An antibody Fv against an Alicyclobacillaceae SCP2 domain

The target is an SCP2 domain-containing protein from Alicyclobacillaceae, possibly a single domain of the full protein. Its site is largely helical and mixes hydrophobic side chains with polar and charged ones. All structures and outcomes here come from structure prediction, not measurement, and real binding may differ.

Target sequence: METIDARTIFAGMKTQFDPSAAKGVNAKIVYELSGHDASSWTLSVQDGALDVCEGRDDGRVQAIVRMSSDDFVKVAMGKANPMTLFMTGKLKIEGDPFLAQKFQSFFKKPDNI

Starting Fv: VH: QVQLVQSGAEVKKPGSSVKVSCKASGGTISNLVISWVRQAPGQGLEWMGWILVSDGVTNYAQKFQGRVIITADESSNTAYMELNSLKSEDTAVYYCAKNKEDDGPFWFVPTLNALDIWGQGTMVTVSS VL: DIVLTQTPLSLPVSLGDQASISCRSSQSLLYSYGDTYLHWYLQKPGQSPKLLIYKVSNRASGVPDRFSGSGSGTDFTLKISRVEAEDLGVYFCSQVDFVLSSTFGAGTKLELK

Here is the predicted structure of the unmutated complex.
């Protein structure tokens, strides 16, 4: 397996989730991935329980992370720096950016995918 | 631990430019963010900008946009700050500093941490 | 730009006193469960600033436990439980916002009575 896609990355995030880090948290974040392999992903946390669904729920979300699918894969593989993507407009955050930052802390730091 | 050593003091005329160097030792700058902060005599600290060394991506404070150029040379392990069109108000000590790494699982939403290692400062005096 | 207002600008103390320094931001640095990138530096006379506290309450390496930071939203406090001579100097708060720009407070000079 030499190619990784968004579905594989989100599956890996589910296995890296730390319920104790998300204790008392109720939040919903959407990843909107654009480009030729476009997809949308809704990540919901309710008091330490994570749910990851492909597609965008039309309910209230606290933050939306927008980037190309190719860039998302590159970041997950350590081949692109999110700071660079953000500064060049290739990564955008709508809604609550502090919640978007905190949401990442609920997942263990990956060595590889 | 990385240490940052800056170039020596400079005296400049109004309208000229200055380029201050910041050489790292005890580690590489290649995966670091280097920030530049200045302090006018008797005054507080003023953030000027940063560079992500590996990618050459910069962010500048609005006040300095168009006058400041921050660069880095990985082969010499050195960052640089150039300030153009100098005025007497630019008389200050100029510091380089390294941003502290974040330890969290930060792979899709960028953050920028505090300045944990500082250079000794470079006095730049602008006078006619 | 986010403005940080420090009070007091000058804080005269005797050695052994408790000291408290305030930093107030012009807008909230927290929306939900996000980390707050609010930091404290000490600049001793004739020296470069040194990191003291990062992300509100985390002591930098080698910083004694008599230093503590607290706060959330717009109001942040640095406390020194027992002032020592080596603690004299100017204290700066700073913040990093979600567009990765930074600002500093004007400073608080901790000095002997």
């Amino acid at each position: 397996m030499e190619t990784i896609d968004a579905r594989t990355i989100f599956a890996g995030m589910k296995t890296q989730f730390d319920p104790s880090a998300a204790k008392g948290v109720n939040a919903k974040i959407v990843y909107e991935l654009s480009g030729h392999d476009a997809s949308s992903w809704t990540l919901s946390v309710q008091d330490g329980a994570l749910d990851v669904c492909e597609g965008r729920d039309d309910g209230r979300v606290q933050a939306i992370v927008r980037m190309s699918s190719d860039d998302f894969v590159k970041v997950a593989m350590g081949k692109a720096n999110p700071m660079t993507l953000f500064m060049t407009g290739k990564l955008k955050i709508e809604g609550d950016p502090f919640l978007a930052q905190k949401f990442q802390s609920f997942f263990k730091k990956p060595d590889n995918i | 631990q990385v240490q940052l050593v800056q170039s020596g003091a400079e005296v400049k005329k109004p309208g000229s430019s200055v380029k201050v160097s910041c050489k790292a030792s005890g580690g590489t700058i290649s995966n670091l963010v280097i920030s530049w902060v200045r302090q006018a005599p008797g005054q507080g600290l003023e953030w000027m900008g940063w560079i992500l060394v590996s990618d050459g991506v910069t962010n500048y404070a609005q006040k300095f946009q168009g006058r400041v150029i921050i660069t880095a040379d990985e082969s010499s392990n050195t960052a640089y700050m150039e300030l153009n069109s100098l005025k007497s108000e630019d008389t200050a000590v100029y510091y380089c500093a390294k941003n502290k790494e974040d330890d969290g699982p930060f792979w899709f939403v960028p953050t920028l941490n505090a300045l944990d290692i500082w250079g000794q400062g470079t006095m730049v005096t602008v006078s006619s | 730009d986010i403005v940080l207002t420090q009070t007091p600008l000058s804080l005269p103390v005797s050695l052994g006193d408790q000291a408290s320094i305030s930093c107030r931001s012009s807008q909230s640095l927290l929306y939900s469960y996000g980390d707050t990138y609010l930091h404290w530096y000490l600049q001793k006379p004739g020296q470069s600033p040194k990191l003291l506290i990062y992300k509100v309450s985390n002591r930098a390496s080698g910083v004694p436990d008599r230093f503590s930071g607290s706060g959330s939203g717009t109001d942040f406090t640095l406390k020194i439980s027992r002032v020592e001579a080596e603690d004299l100097g100017v204290y700066f708060c700073s913040q990093v916002d979600f567009v990765l720009s930074s600002t500093f407070g004007a400073g608080t000079k901790l000095e002997l009575k």

Numbering is sequential along each chain. Binder residues are marked heavy-chain or light-chain, and unmarked residues are the target's. Initially, heavy-chain CDR-H3 reaches Tyr31, Phe72 and Gln104, CDR-H2 covers Met83, Thr84 and Met87, and the light-chain loops meet Phe98 and Lys102. Each variant is built from the best design so far, the incumbent, and compared with it.

1. Heavy-chain Pro105→Val/Phe106→Gly/Thr111→Lys with light-chain Asp35→Ile is predicted to bind worse. In CDR-H3, valine only grazes Gln104, Ser105 and Phe107, where proline packed, although the glycine backbone gains a hydrogen bond to Gln104. The lysine keeps contact with Gln101, and the CDR-L1 isoleucine meets Lys102. Trading proline away and adding glycine may make the loop too flexible.

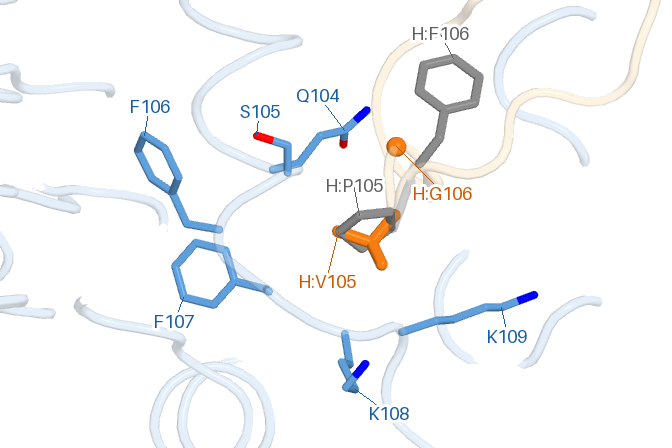
Heavy-chain Pro105→Val/Phe106→Gly near target Gln104, Ser105 and Phe107, with old side chains gray, new ones orange and target residues blue. Throughout, dashed lines are the polar contacts of just the one model drawn; some don't hold up in repeat predictions, and the text doesn't count them.

2. The modeled complex suggests that heavy-chain Phe108→Trp with light-chain Tyr37→Arg leaves binding about unchanged. The larger ring keeps Phe72, Val75 and Ala76, exchanges Tyr31 for Ile9, Met13 and Met67, and hydrogen-bonds to the Phe72 backbone. This hydrophobic pocket seems to have room to spare. Either light-chain residue merely brushes Gln101. The incumbent stays.

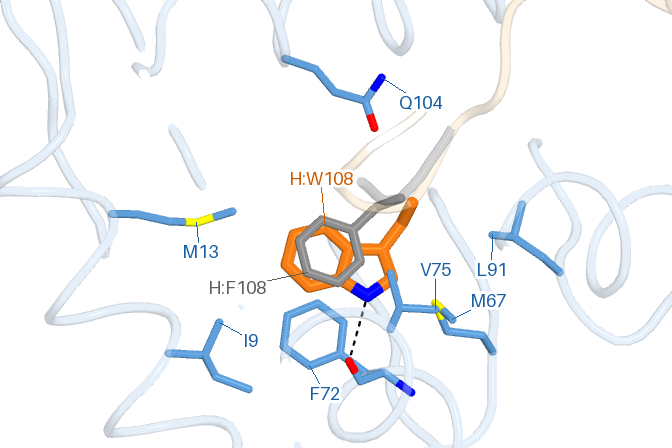
Heavy-chain Phe108→Trp among target Ile9, Met13, Met67 and Phe72.

3. For heavy-chain Val109→Asn with light-chain Phe98→Tyr, the verdict is likely much worse binding. Asparagine still lies against Ile93, Ala100 and Gln101, but the backbone hydrogen bonds from heavy-chain positions 108 and 109 to Gln104 disappear. The CDR-L3 tyrosine keeps Pro97 and Phe98. Both mutations bring polar groups to largely nonpolar surfaces, probably at a desolvation cost.

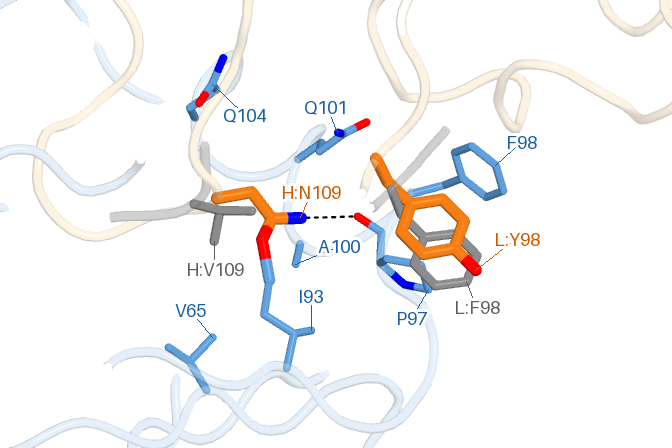
Heavy-chain Val109→Asn and light-chain Phe98→Tyr near target Ile93, Pro97, Phe98 and Gln104.

4. With heavy-chain Trp107→Phe and light-chain Asp97→Tyr, predicted binding rises sharply. Phenylalanine rests on Gln104, whereas tryptophan lay on Met13 and Pro110. Tyrosine packs against Phe98, where aspartate had no steady contact, and neighboring light-chain Phe98 and Val99 gain Phe86. A better-seated CDR-L3 is a plausible explanation, though neither mutation is isolated. Both enter the incumbent.

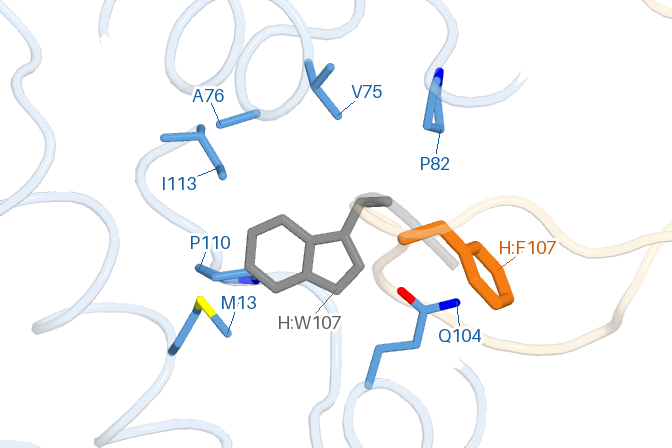
Heavy-chain Trp107→Phe with target Met13, Gln104 and Pro110.

5. When heavy-chain Asp55→Ala/Pro105→Ile goes into the binder, predicted affinity falls. Alanine still touches Thr84 but cannot form the hydrogen bond that the CDR-H2 aspartate made. Isoleucine packs on Gln104 and Ser105, abandoning proline's contacts with Phe107, Lys108 and Lys109. Either loss could matter.

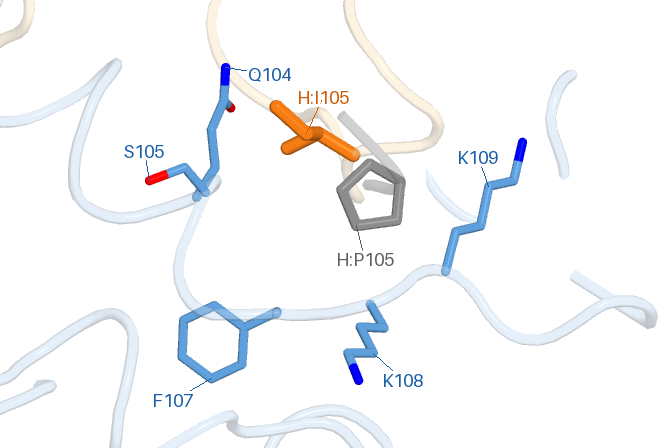
Heavy-chain Pro105→Ile beside target Gln104, Ser105 and Phe107.

6. Heavy-chain Leu112→Asp with light-chain Gly34→Pro gives a much worse predicted binder. Both original residues only skim the target. Aspartate gains a hydrogen bond to Gln101, but heavy-chain Thr111 loses its packing there, and proline stays marginal near Lys102. The contacts hardly explain so large a drop; a partly buried charge or strained CDR-L1 might.

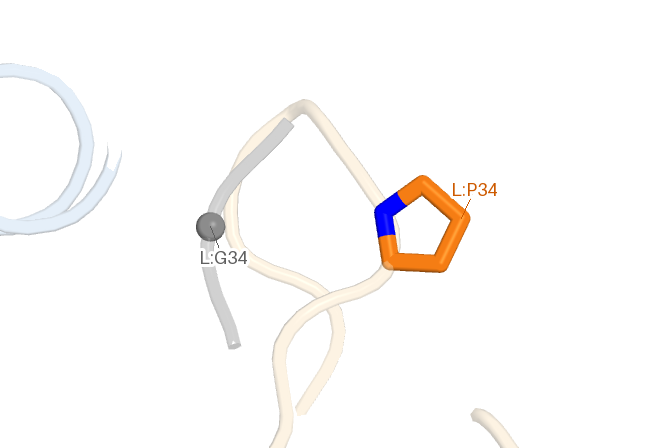
Light-chain Gly34→Pro, with the old binder laid onto the new pose and no target residue close enough to draw.

7. Heavy-chain Phe106→Leu/Phe108→Leu/Pro110→Ala with light-chain Tyr31→Trp is predicted to bind far worse. Heavy-chain position 106 loses Met13, Lys109 and Pro110, while heavy-chain position 108 withdraws from Met13, Phe72, Val75 and Ala76. Alanine gives up proline's packing on Pro82, Met83 and Phe86 and its backbone hydrogen bond to Gln101. Tryptophan simply keeps Phe98. The smaller side chains apparently underfill the site.

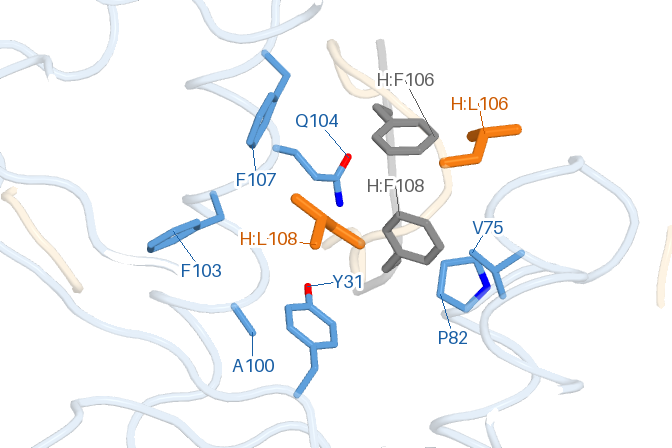
Heavy-chain Phe106→Leu/Phe108→Leu near target Tyr31, Val75, Pro82 and Gln104.

8. The modeled complex suggests that heavy-chain Pro110→Tyr with light-chain Tyr33→Ile loosens binding. The new tyrosine touches Pro82 and Gln101 but loses Met83, Phe86 and the backbone hydrogen bond. Isoleucine retains Val25, Ala27 and Leu99, yet cannot hydrogen-bond to the Asn26 backbone. Since alanine also loses packing at heavy-chain position 110, proline's shape may matter more than bulk.

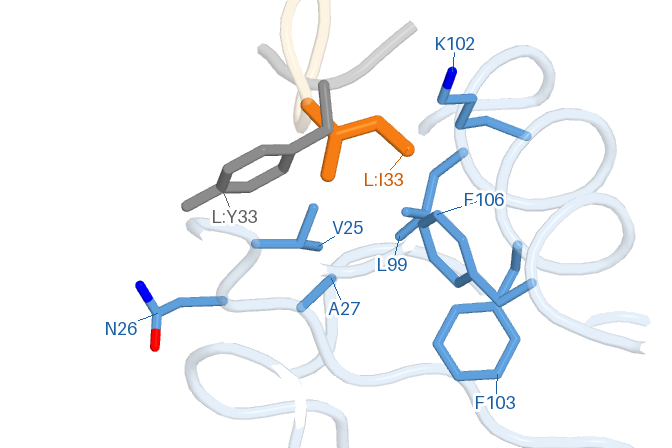
Light-chain Tyr33→Ile against target Val25, Asn26, Ala27 and Leu99.

9. For heavy-chain Asp55→Glu with light-chain Tyr31→Ser/Asp35→Glu/Tyr97→His, the verdict is likely much worse binding. The heavy-chain glutamate loses the Thr84 hydrogen bond despite keeping the charge, suggesting that length matters. The light-chain glutamate preserves a salt bridge with Lys102. Serine still contacts Phe98, but histidine scarcely does, and light-chain Phe98 also loses it, thinning the aromatic cluster.

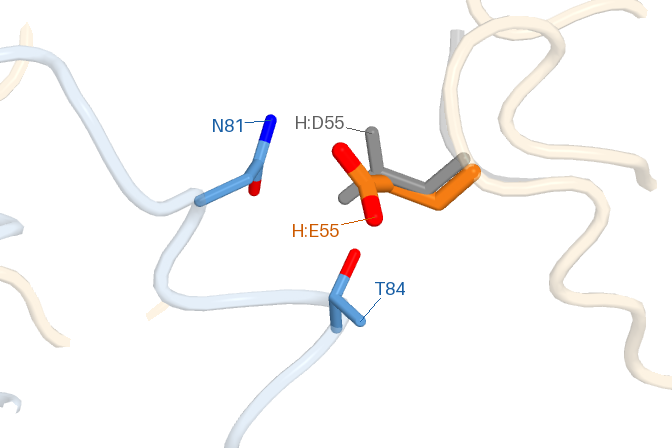
Heavy-chain Asp55→Glu beside target Asn81 and Thr84.

10. With heavy-chain Gly104→Tyr/Phe107→Val and light-chain Ser32→Arg/Gly34→Glu, predicted binding rises. Tyrosine packs on Ser105, where glycine had no steady contact, and valine keeps Gln104. Arginine only brushes Asn26 and Gln62, and glutamate has no steady partner. The added tyrosine surface is the most visible gain, but cannot be credited alone. All four mutations carry forward.

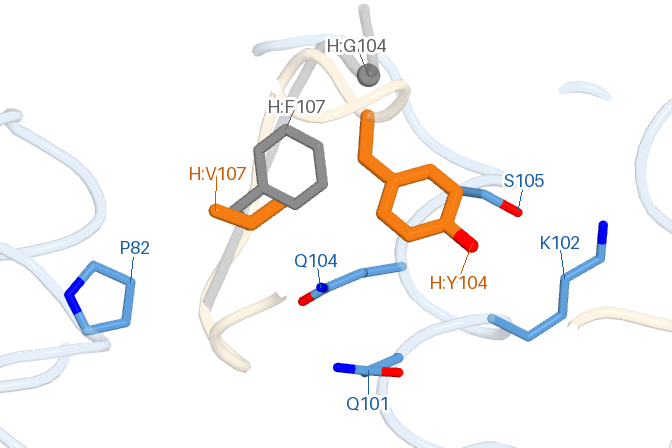
Heavy-chain Gly104→Tyr/Phe107→Val near target Gln104 and Ser105.

11. When heavy-chain Pro105→Gln/Phe106→Tyr and light-chain Tyr31→Ile/Tyr33→Phe go into the binder, predicted affinity roughly holds. Glutamine pairs its backbone with that of Phe107, and the new tyrosine shifts toward Ile9 and Gln16, hydrogen-bonding to the Gly12 backbone. Isoleucine keeps Phe98, while phenylalanine packs well but forfeits the Asn26 hydrogen bond. Gains and losses may cancel, and the incumbent stays.

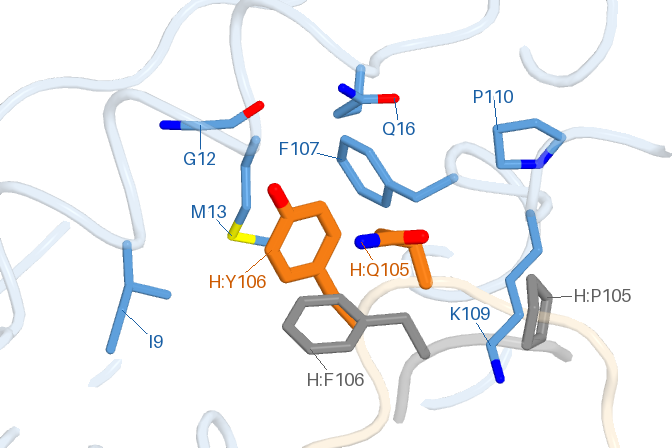
Heavy-chain Pro105→Gln/Phe106→Tyr near target Gly12, Met13, Gln16 and Phe107.

12. Heavy-chain Val107→Phe with light-chain Arg32→Ser gives a worse predicted binder. Phenylalanine adds Pro82 to the Gln104 contact, while serine, like arginine, sits at the fringe of the interface. The contacts do not explain this decline.

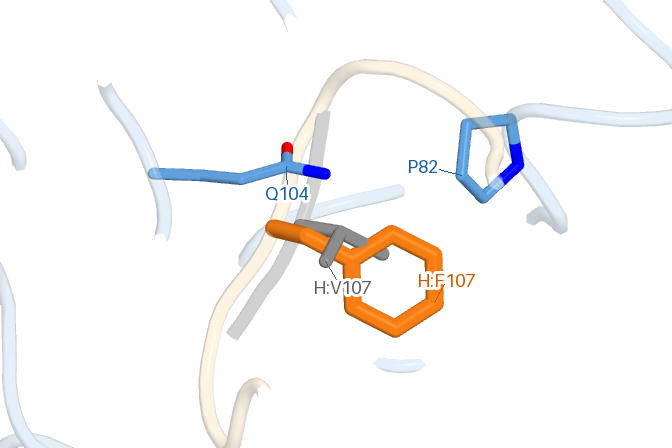
Heavy-chain Val107→Phe next to target Pro82 and Gln104.

13. Heavy-chain Phe108→Tyr/Thr111→Asn with light-chain Tyr31→Ile/Phe98→Arg is predicted to bind far worse. No reliable pose emerges, so new contacts cannot be read. The mutations add a hydroxyl to the ring that filled the Phe72 pocket and put a charge in place of the ring that covered Phe86, Ile93 and Pro97. Either could be costly. The light-chain isoleucine, already present in the neutral variant 11, is less suspect.

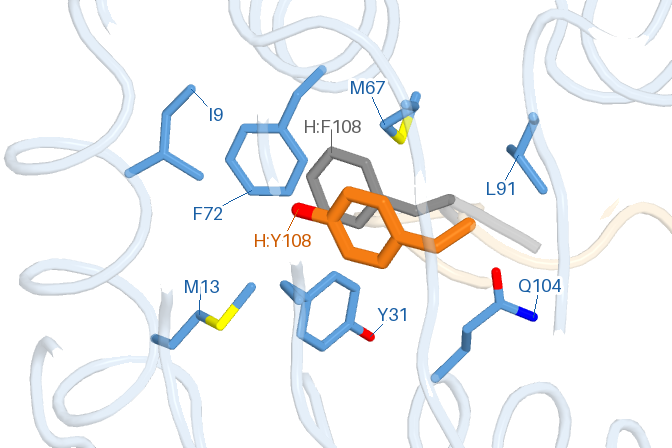
Heavy-chain Phe108→Tyr with target Met13, Tyr31 and Phe72.

14. The modeled complex suggests that heavy-chain Val107→Phe/Ala114→His tightens binding. Phenylalanine only grazes Val75, Pro82 and Gln104, and histidine, like alanine, makes no steady contact. Nearby, heavy-chain Tyr104 gains Gln104 and heavy-chain Pro105 gains Phe107, hinting at an indirect adjustment of CDR-H3. The same phenylalanine appears in the losing variant 12, so its partner mutations probably matter. Both mutations join the incumbent.

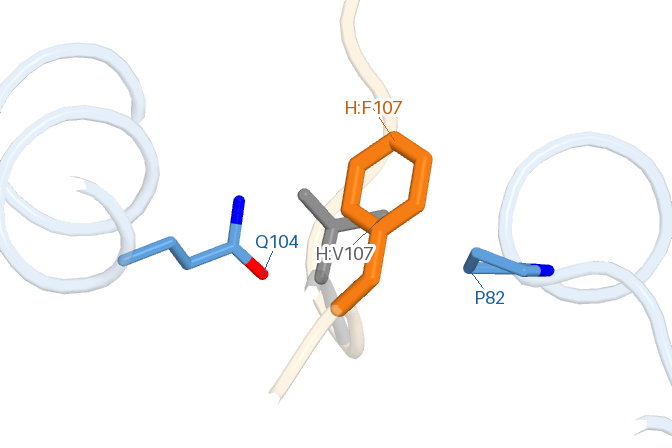
Heavy-chain Val107→Phe near target Pro82 and Gln104.

15. For heavy-chain Thr111→Ile with light-chain Tyr97→Trp, the verdict is likely much worse binding. The new residues keep their predecessors' partners, Gln101 and Phe98 respectively, though heavy-chain Val109 loses packing on Gln104. The contacts leave the size of the drop unexplained; extra bulk may fit poorly.

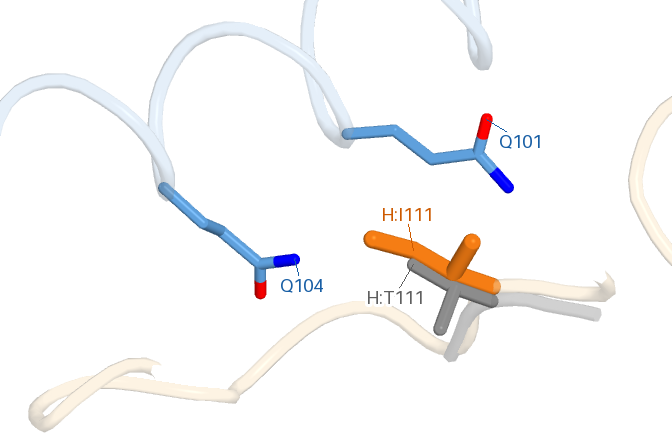
Heavy-chain Thr111→Ile beside target Gln101 and Gln104.

16. With heavy-chain Leu52→Tyr/Asp103→Gln/Phe107→Leu/Val109→Thr, predicted binding drops sharply. Tyrosine gains a hydrogen bond to Asn81, but glutamine largely releases Lys109, removing an acid from beside it. Leucine reaches Met13 and Tyr31 as heavy-chain Phe108 loses them, suggesting a reseated loop. Threonine loses valine's packing on Val65 and Gln104, and so appears an imperfect polar substitute.

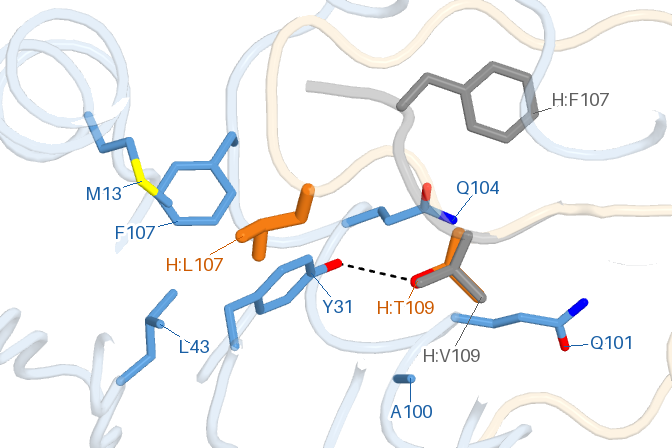
Heavy-chain Phe107→Leu/Val109→Thr near target Met13, Tyr31, Ala100 and Gln104.

The best design is variant 14, predicted to bind far better than the start, with a confidently modeled interface. It carries heavy-chain Gly104→Tyr/Trp107→Phe/Ala114→His and light-chain Ser32→Arg/Gly34→Glu/Asp97→Tyr.

Final Fv: VH: QVQLVQSGAEVKKPGSSVKVSCKASGGTISNLVISWVRQAPGQGLEWMGWILVSDGVTNYAQKFQGRVIITADESSNTAYMELNSLKSEDTAVYYCAKNKEDDYPFFFVPTLNHLDIWGQGTMVTVSS VL: DIVLTQTPLSLPVSLGDQASISCRSSQSLLYRYEDTYLHWYLQKPGQSPKLLIYKVSNRASGVPDRFSGSGSGTDFTLKISRVEAEDLGVYFCSQVYFVLSSTFGAGTKLELK

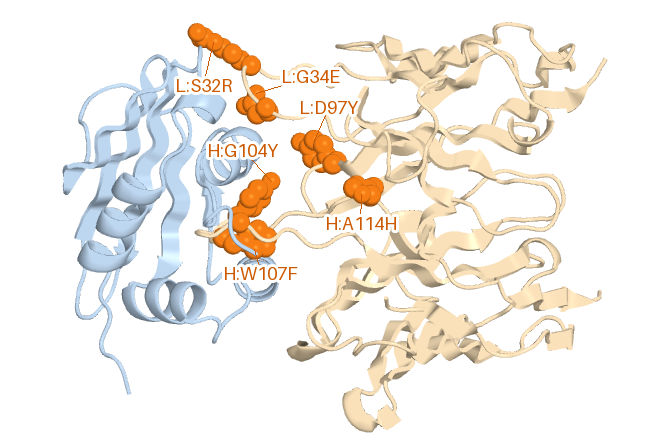
The final complex, with the target pale blue, the binder pale orange and side chains that differ from the start as orange spheres.

The predictions favor a hydrophobic CDR-H3 held by backbone hydrogen bonds to Gln101 and Gln104. They favor a large aromatic at heavy-chain position 108 in the Phe72 pocket, nonpolar heavy-chain Val109 against Ala100, and heavy-chain Pro110 against Met83 and Phe86. Aromatics at heavy-chain positions 104 and 106 extend the contact to Ser105 and Met13, while light-chain Tyr97 and Phe98 gather around target Phe98.

At the rim, the favored designs keep heavy-chain Asp55 bonded to Thr84, light-chain Tyr33 bonded to the Asn26 backbone, and light-chain Asp35 paired with Lys102. Light-chain Glu34 ends up near the like-charged Asp96, so not every retained mutation need be helpful. The predictions disfavor shrinking the central aromatics, adding polarity at heavy-chain position 109 or light-chain position 98, and replacing heavy-chain Pro110 or Thr111. Because every variant combines mutations, these preferences remain inferences.